# Editing a minibinder against a Methylophaga Hpt domain

The target is an Hpt (histidine phosphotransfer) domain-containing protein from Methylophaga sp., and its sequence here may represent just one domain.

Target sequence: MEKIMDNKMLFDKAQLLGRVDNDTVLVEQLMSLYIKQLSQMIESLKEALVLEDKRQVLSLAHKIKGSSVTICCQLISQKAAEIENHLINDNFNVAFIKDFISQIEHDARQFSSLLKDN

Starting binder, 63 residues: MPSDEFDEFFVERFEEILPAIMAEMAGSSPEARARTRRRLYRLFYDFALEQFGSADFLLPFRQ

Backbone model:
Amino acid sequence: MEKIMDNKMLFDKAQLLGRVDNDTVLVEQLMSLYIKQLSQMIESLKEALVLEDKRQVLSLAHKIKGSSVTICCQLISQKAAEIENHLINDNFNVAFIKDFISQIEHDARQFSSLLKDN
Amino acid sequence: MPSDEFDEFFVERFEEILPAIMAEMAGSSPEARARTRRRLYRLFYDFALEQFGSADFLLPFRQ
């Protein structure tokens, strides 16, 4: 049995609801848009890493971080920030970056399950 | 105050999200769309204020 994430770090829905006057319809729209855009950004991030395009990897990590903050997905934001900080510090360890991309993909799958449960 | 990257991020994000949400509301009343726009603006304004101590760069998008 898969354990339900009791982790506000993955997605703090209560915080997001509070910021939009408990507009549940808007929250569902924001969640759907976020996971669609996140999936596209993850695909682009993987492609940029294969091409060793440091600027694009940094840009996409930054976008994932920002998109995740605005929807109250602290966990994904923190993992994207690890990729961003790695590059800002003039590092480009592919294994490090791949590991954090895989973690973000896992979290994205967990986030998608939240849409199905609500 | 946060770097230019943070300010650019919030404006860029708002400009990406707003049209996408309004398109999903094409069948909604003008009043519902206006209300949703105000809630979305407030979401970004509140985050900018909390993160940067100012949301002045978002004022042009107020409505």

The site on the target is mostly helical. It offers nonpolar Leu16, Val20, Leu26, Leu30 and Leu33, polar Gln29 and Gln37, and a stretch from His62 to Thr70. Its charges include Arg19, Lys63 and the loop residues Asp21 and Asp23.

Every structure and outcome here is computed, and none is measured. All edits are to the binder, whose first helix carries contact positions up to 25 and whose second carries those from 36 onward.

## Glu5Ala + Glu12Asn + Leu40Tyr

Glu5 and Glu12 make no lasting contact, while Leu40 rests against target Leu30. The prediction: a far worse binder. No reliable pose emerges, perhaps because tyrosine is too large and polar for that leucine contact.

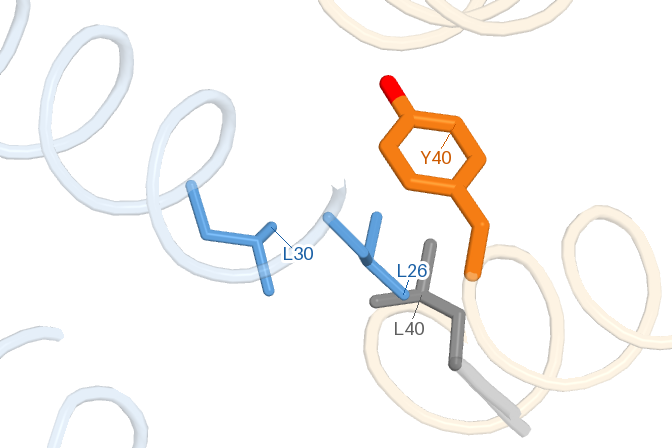
Leu40Tyr near target Leu26 and Leu30, with the old side chain gray, the new one orange and target residues blue. These views use one predicted model apiece and draw its polar contacts as dashes; the text follows the consensus of the predictions, so the two can differ.

## Met25Gln + Arg39Lys + Glu50Arg

Met25 grazes target Gln29. Arg39 lies against target Val20 and pairs with Asp21 and Asp23, and Glu50 pairs with target Arg19. Carrying these edits, the binder is predicted to attach more firmly, and it becomes the best design so far.

Gln25 hydrogen-bonds to target Gln29. Lys39 gives up target Asp21 but keeps Val20 and Asp23 and adds Leu26. These gains may outweigh placing Arg50 beside the like charge of target Arg19.

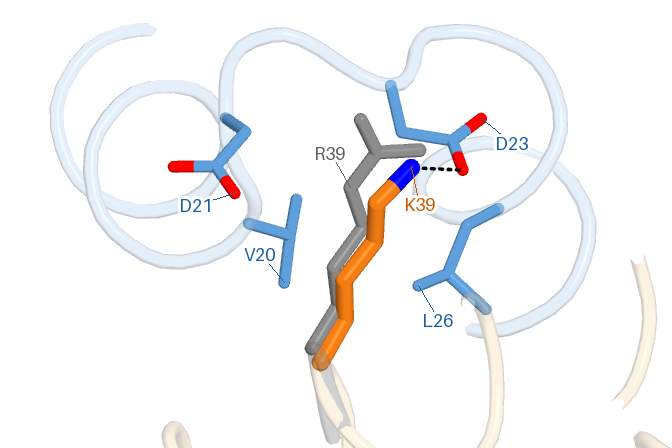
Arg39Lys with target Val20, Asp21, Asp23 and Leu26.

## Thr36Trp + Arg42Gln

Thr36 touches target Leu26, and Arg42 engages target Asp21 and the backbone of Arg19. The short version: likely much worse binding. The binder has no convincing placement. Tryptophan may crowd the surface, and neutral glutamine cannot form the salt bridge.

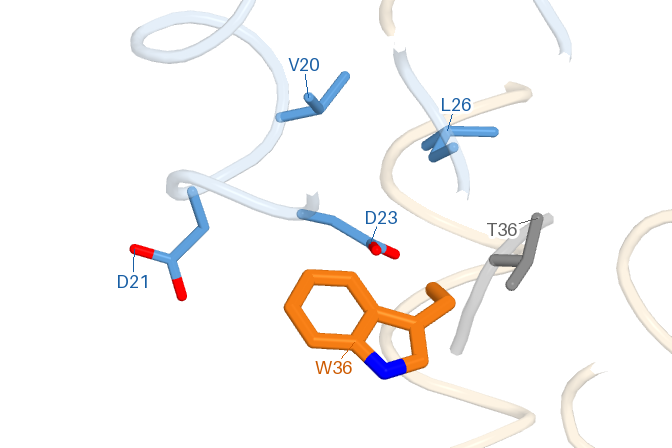
Thr36Trp with target Val20, Asp21, Asp23 and Leu26.

## Glu5Asp + Ile17Ala + Lys39Tyr

Glu5 is free of the target, Ile17 meets target Leu33, and Lys39 pairs with target Asp23. In this variant, predicted recognition is far poorer than in the best design so far. Its pose is uncertain, plausibly because it both trims a nonpolar contact and removes a complementary charge.

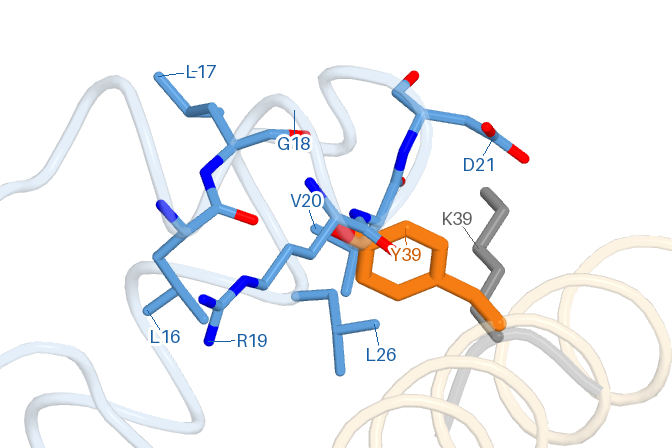
Lys39Tyr superimposed on the earlier pose, near target Val20, Asp21 and Leu26.

## Phe9Ser + Ala20Leu + Ile21Gln + Thr36Leu

Phe9 lies against target Lys63 and Gly66, Ala20 against Leu33, Ile21 against Gln29, Leu30 and Leu33, and Thr36 against Leu26. Consider these edits together: the expected affinity is sharply lowered. No dependable pose remains. A polar glutamine among leucines is one suspect, and extra bulk at 20 and 36 is another.

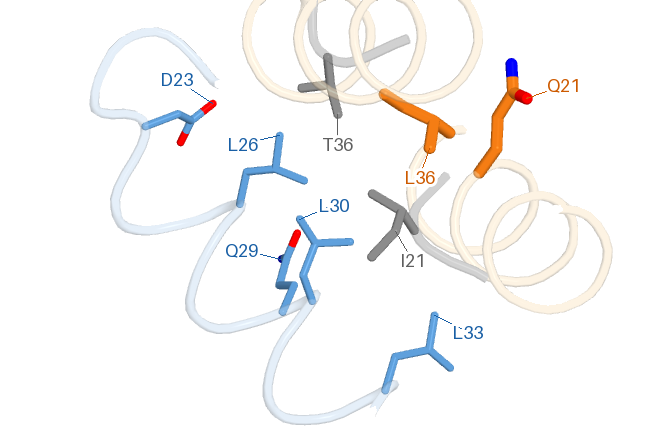
Ile21Gln + Thr36Leu superimposed on the earlier pose, near target Leu26, Gln29, Leu30 and Leu33.

## Glu16Pro + Lys39Ile + Leu40Ala + Arg42Ala

Glu16, Lys39 and Arg42 form salt bridges with target Lys63, Asp23 and Asp21, respectively, while Leu40 covers target Leu26 and Leu30. The computed result: a much worse binder, without a settled pose. The charge partners disappear, alanine offers little packing, and proline may distort the first helix.

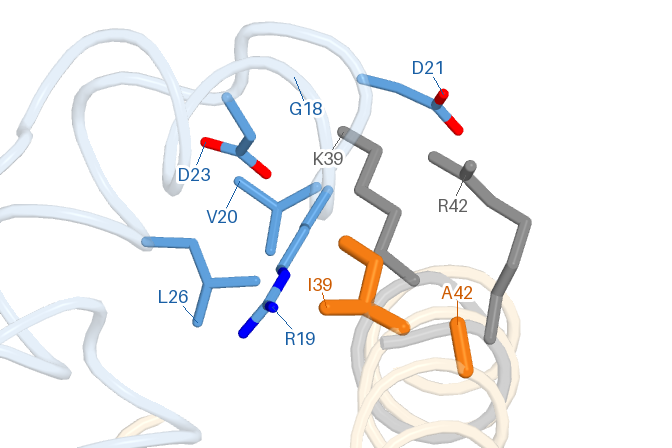
Lys39Ile + Arg42Ala near target Val20, Asp21 and Asp23.

## Phe10His + Glu24Met

Phe10 brushes target Thr70, and Glu24 rests on target Gln29. With these edits, the binder is expected to hold more firmly, so both are carried forward.

The new residues keep the same partners, while binder Arg13 shifts its hydrogen bond from target Gln37 to Thr70. These contacts do not clearly explain the gain.

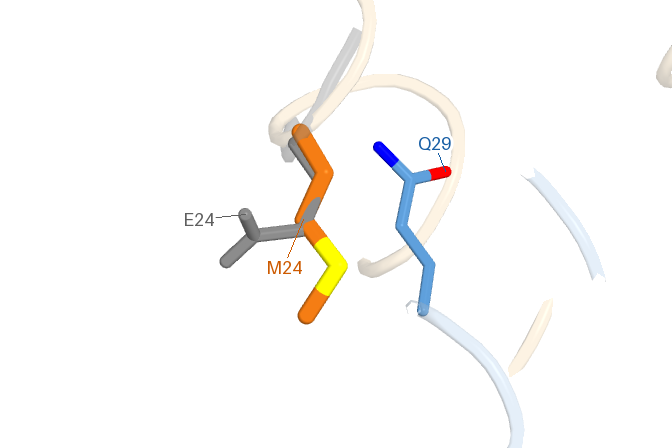
Glu24Met beside target Gln29.

## Met1Leu + Phe6Thr + Phe44Ile

Met1, in a loop, touches target Leu58 and His62. Phe6 also touches target His62, and Phe44 meets target Thr70. In short: likely far worse binding.

The binder adopts another pose, with Leu1 and Thr6 off the target and Ile44 against target Gln29 and Leu30. The old side chains may have helped set its orientation.

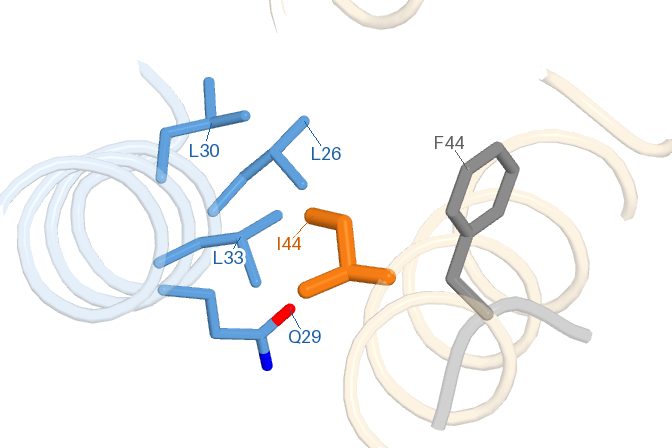
Phe44Ile near target Leu26, Gln29, Leu30 and Leu33, with the old binder superimposed on the new pose.

## Phe9Glu + Ile21Trp

Phe9 contacts target Lys63, and Ile21 nestles among target Leu26, Gln29, Leu30 and Leu33. Modelled recognition in this variant falls far below that of the best design so far. No trustworthy pose appears. Tryptophan probably overfills the space that isoleucine occupies.

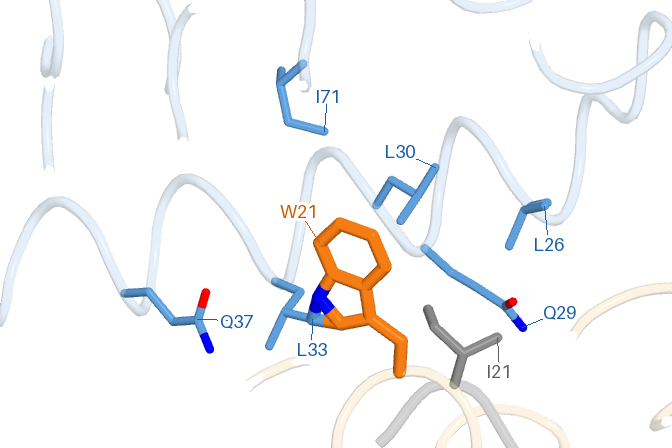
Ile21Trp among target Leu26, Gln29, Leu30 and Leu33.

## Phe6Glu + Glu31Ala

Phe6 leans on target His62, while Glu31, in the second helix, has no steady partner. Take this pair: predicted affinity is greatly lowered. The pose changes, and neither new residue holds the target. Losing the ring against the histidine may matter in this design.

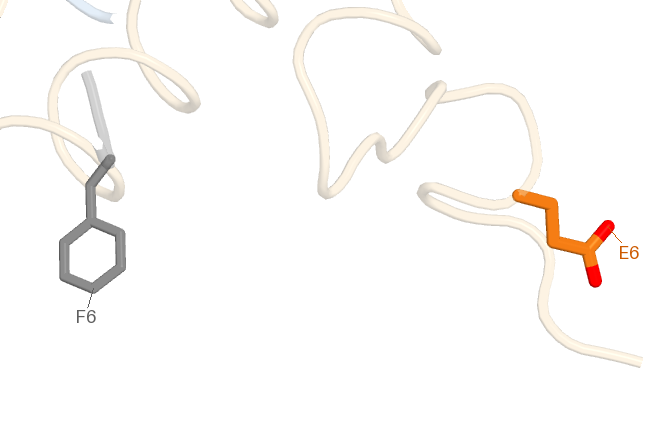
Phe6Glu with the old binder superimposed on the new pose and no target residue near enough to draw.

## Arg13Asn + Lys39Glu + Arg42Lys + Phe47Leu

Arg13 touches target Gly66 and Ser67 and hydrogen-bonds to Thr70. Lys39 pairs with target Asp23, Arg42 now lacks a steady contact, and Phe47 meets target Val69. The forecast: a far worse binder, with no clear pose. Glutamate at 39 would face the target's aspartates, making repulsion a plausible contributor.

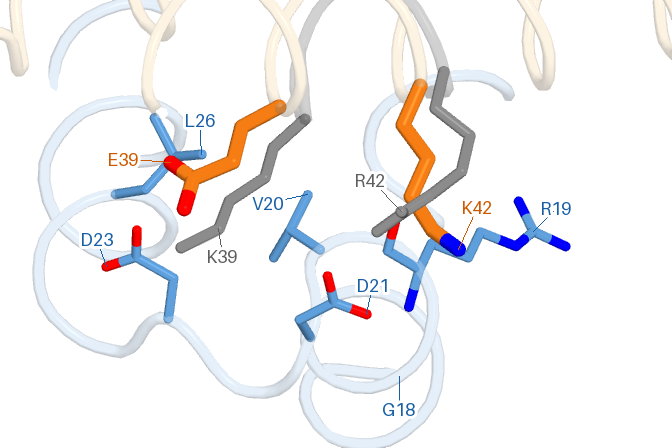
Lys39Glu + Arg42Lys superimposed on the earlier pose, near target Arg19, Asp21 and Asp23.

## Arg13Lys + Met24Ile + Leu43Phe + Phe47Val

Arg13 bonds to target Thr70, Met24 touches Gln29, Leu43 touches Leu16, Arg19 and Thr70, and Phe47 touches Val69. Carrying these edits, the binder is predicted to attach much less firmly.

Lys13 bonds to target Ser67, Ile24 keeps Gln29, Phe43 adds Val20, and Val47 only skims Arg19. Binder Phe6 loses target His62, and Lys39 loses target Val20. The larger ring at 43 may displace its neighbors.

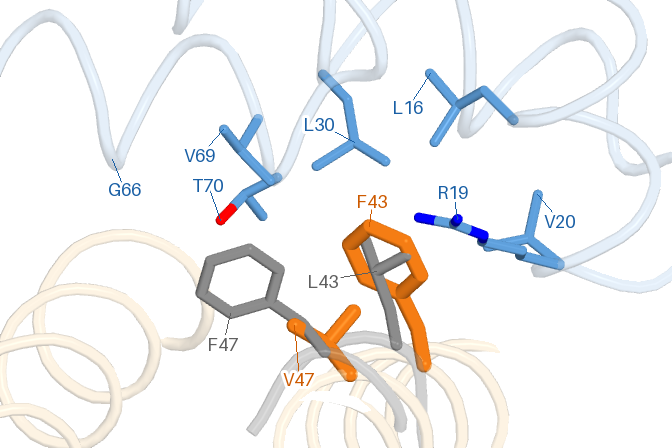
Leu43Phe + Phe47Val near target Leu16, Arg19, Val20, Val69 and Thr70.

## Phe6Leu + Ile17Leu

Phe6 sits against target His62 and Ile17 against target Leu33. The short version: likely worse binding.

Leu6 loses the histidine. Leu17 adds target Leu30 and binder Met24 reaches target Leu33, but binder Leu40 loses target Leu26. The rearranged packing apparently fails to repay the losses.

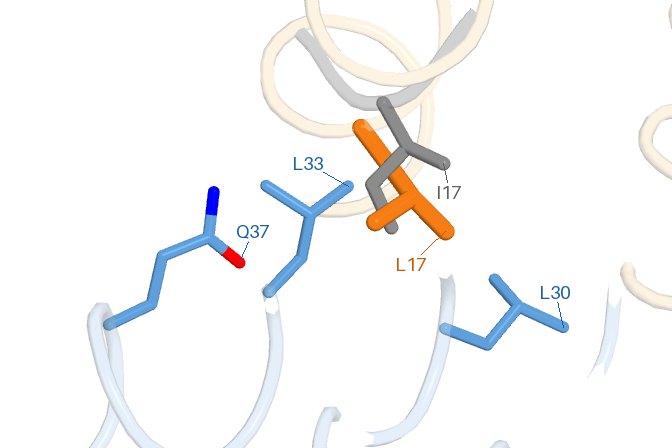
Ile17Leu with target Leu30, Leu33 and Gln37.

## Lys39Ser + Arg42His + Phe47Asn

Lys39 contacts target Val20, Asp23 and Leu26, Arg42 has no lasting partner, and Phe47 meets target Val69. Here predicted recognition is much poorer than in the best design so far.

Ser39 scarcely reaches target Val20 and Leu26, His42 is unengaged, and Asn47 hydrogen-bonds to target Arg19. Binder Arg13 switches from target Thr70 to Gln37. The lost salt bridge and thinner packing probably outweigh the new bond.

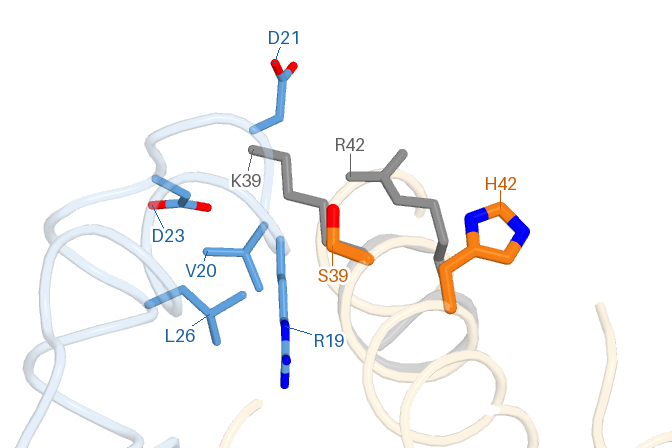
Lys39Ser + Arg42His near target Val20, Asp21, Asp23 and Leu26.

## Phe9Glu + Glu15Leu + Phe47Leu + Gln51Lys

Phe9 touches target Lys63 and Phe47 target Val69, while Glu15 and Gln51 have no steady contacts. Consider this set: predicted affinity is raised, making a new best design so far.

Glu9 lies against target His62 and Lys63, where a negative charge may be welcome. Leu47 meets target Thr70, Lys51 grazes Val69, and Leu15 stays clear. Binder Arg13 gains a hydrogen bond to target Ser67. Phe9Glu and Phe47Leu each appeared in an earlier losing candidate, which suggests their companions caused those losses.

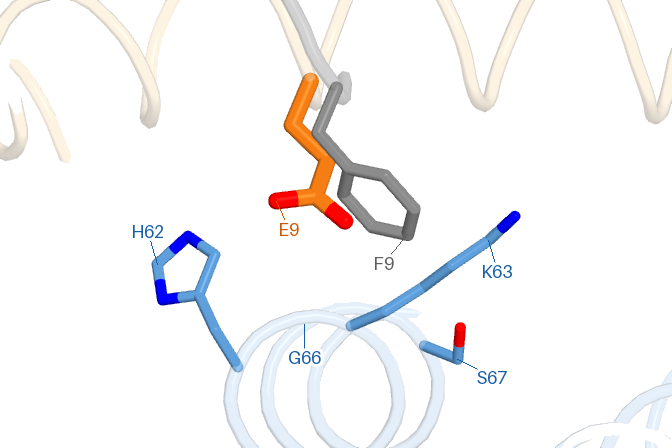
Phe9Glu with target His62, Lys63, Gly66 and Ser67.

## Glu9His + Leu43Val + Arg50Phe

Glu9 contacts target His62 and Lys63, Leu43 covers target Leu16, Arg19 and Val20, and Arg50 sits near target Arg19. The prediction: a worse binder.

His9 keeps only target His62, and Val43 only target Arg19, which binder Leu47 now also touches. Phe50 makes no steady contact. Removing the like-charge pair seems insufficient to offset the lost packing.

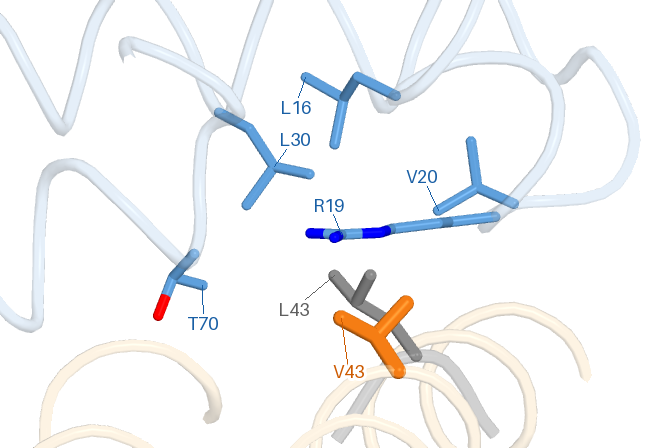
Leu43Val near target Leu16, Arg19 and Val20.

## Phe6Asp + Arg13Leu + Ile17Thr

Phe6 by now has no lasting contact. Arg13 bonds to target Ser67 and touches Thr70, and Ile17 meets target Leu33. With these edits, the binder is expected to attach about as firmly, and the best design so far stands.

Asp6 hydrogen-bonds to target His62, Leu13 lies against Ser67 and Thr70, and Thr17 keeps Leu33. Binder Glu16 loses its salt bridge to target Lys63. Gains and losses may cancel.

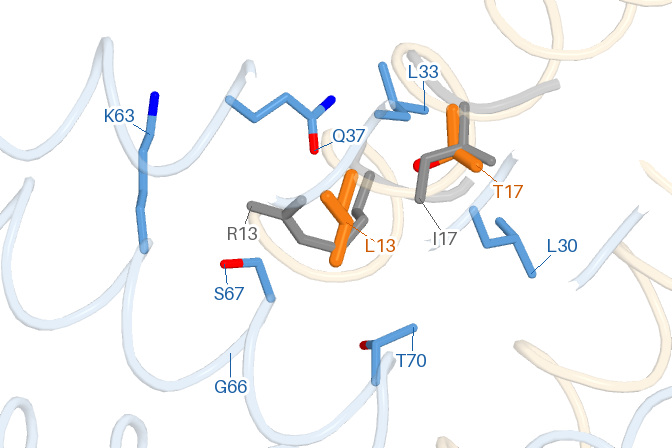
Arg13Leu + Ile17Thr near target Leu33, Ser67 and Thr70.

## The final design

The overall best carries Phe9Glu + Phe10His + Glu15Leu + Glu24Met + Met25Gln + Arg39Lys + Phe47Leu + Glu50Arg + Gln51Lys. It is predicted to bind far better than the start, with a confidently modelled interface.

Final sequence: MPSDEFDEEHVERFLEILPAIMAMQAGSSPEARARTRRKLYRLFYDLALRKFGSADFLLPFRQ

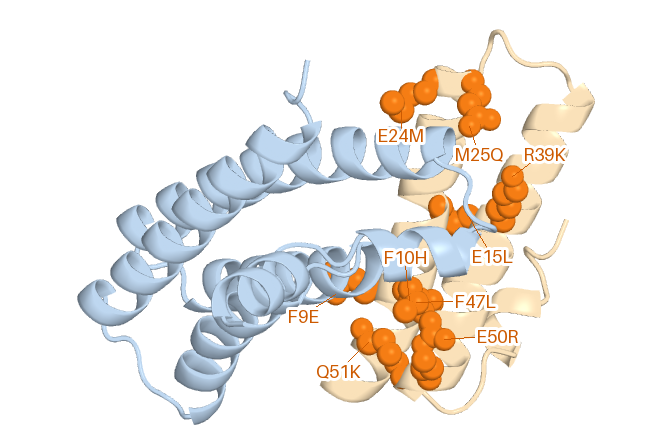
The final complex, with the target pale blue, the binder pale orange and side chains that differ from the start as orange spheres.

## What this target wants

Because edits came in groups, these preferences are inferences. The predictions favor medium-sized nonpolar side chains at the center: binder Ile21 and Leu40 against the target's Leu26 and Leu30, and Leu43 against its Leu16 and Val20. Binder Ile17 and Ala20 cover target Leu33, Thr36 meets Leu26, and Phe44 and Leu47 meet Thr70.

Around that core, they favor positive charges at binder 39 and 42 facing the target's aspartates, glutamates at 9 and 16 near target Lys63, and a hydrogen-bonding Gln25 beside target Gln29. Binder positions 6, 13 and 17 show some tolerance, depending on their surroundings.

The predictions argue against large aromatics at binder 21, 36, 40 or 43, shrinking 40 or 43, proline within a helix, and above all losing the positive charge at 39.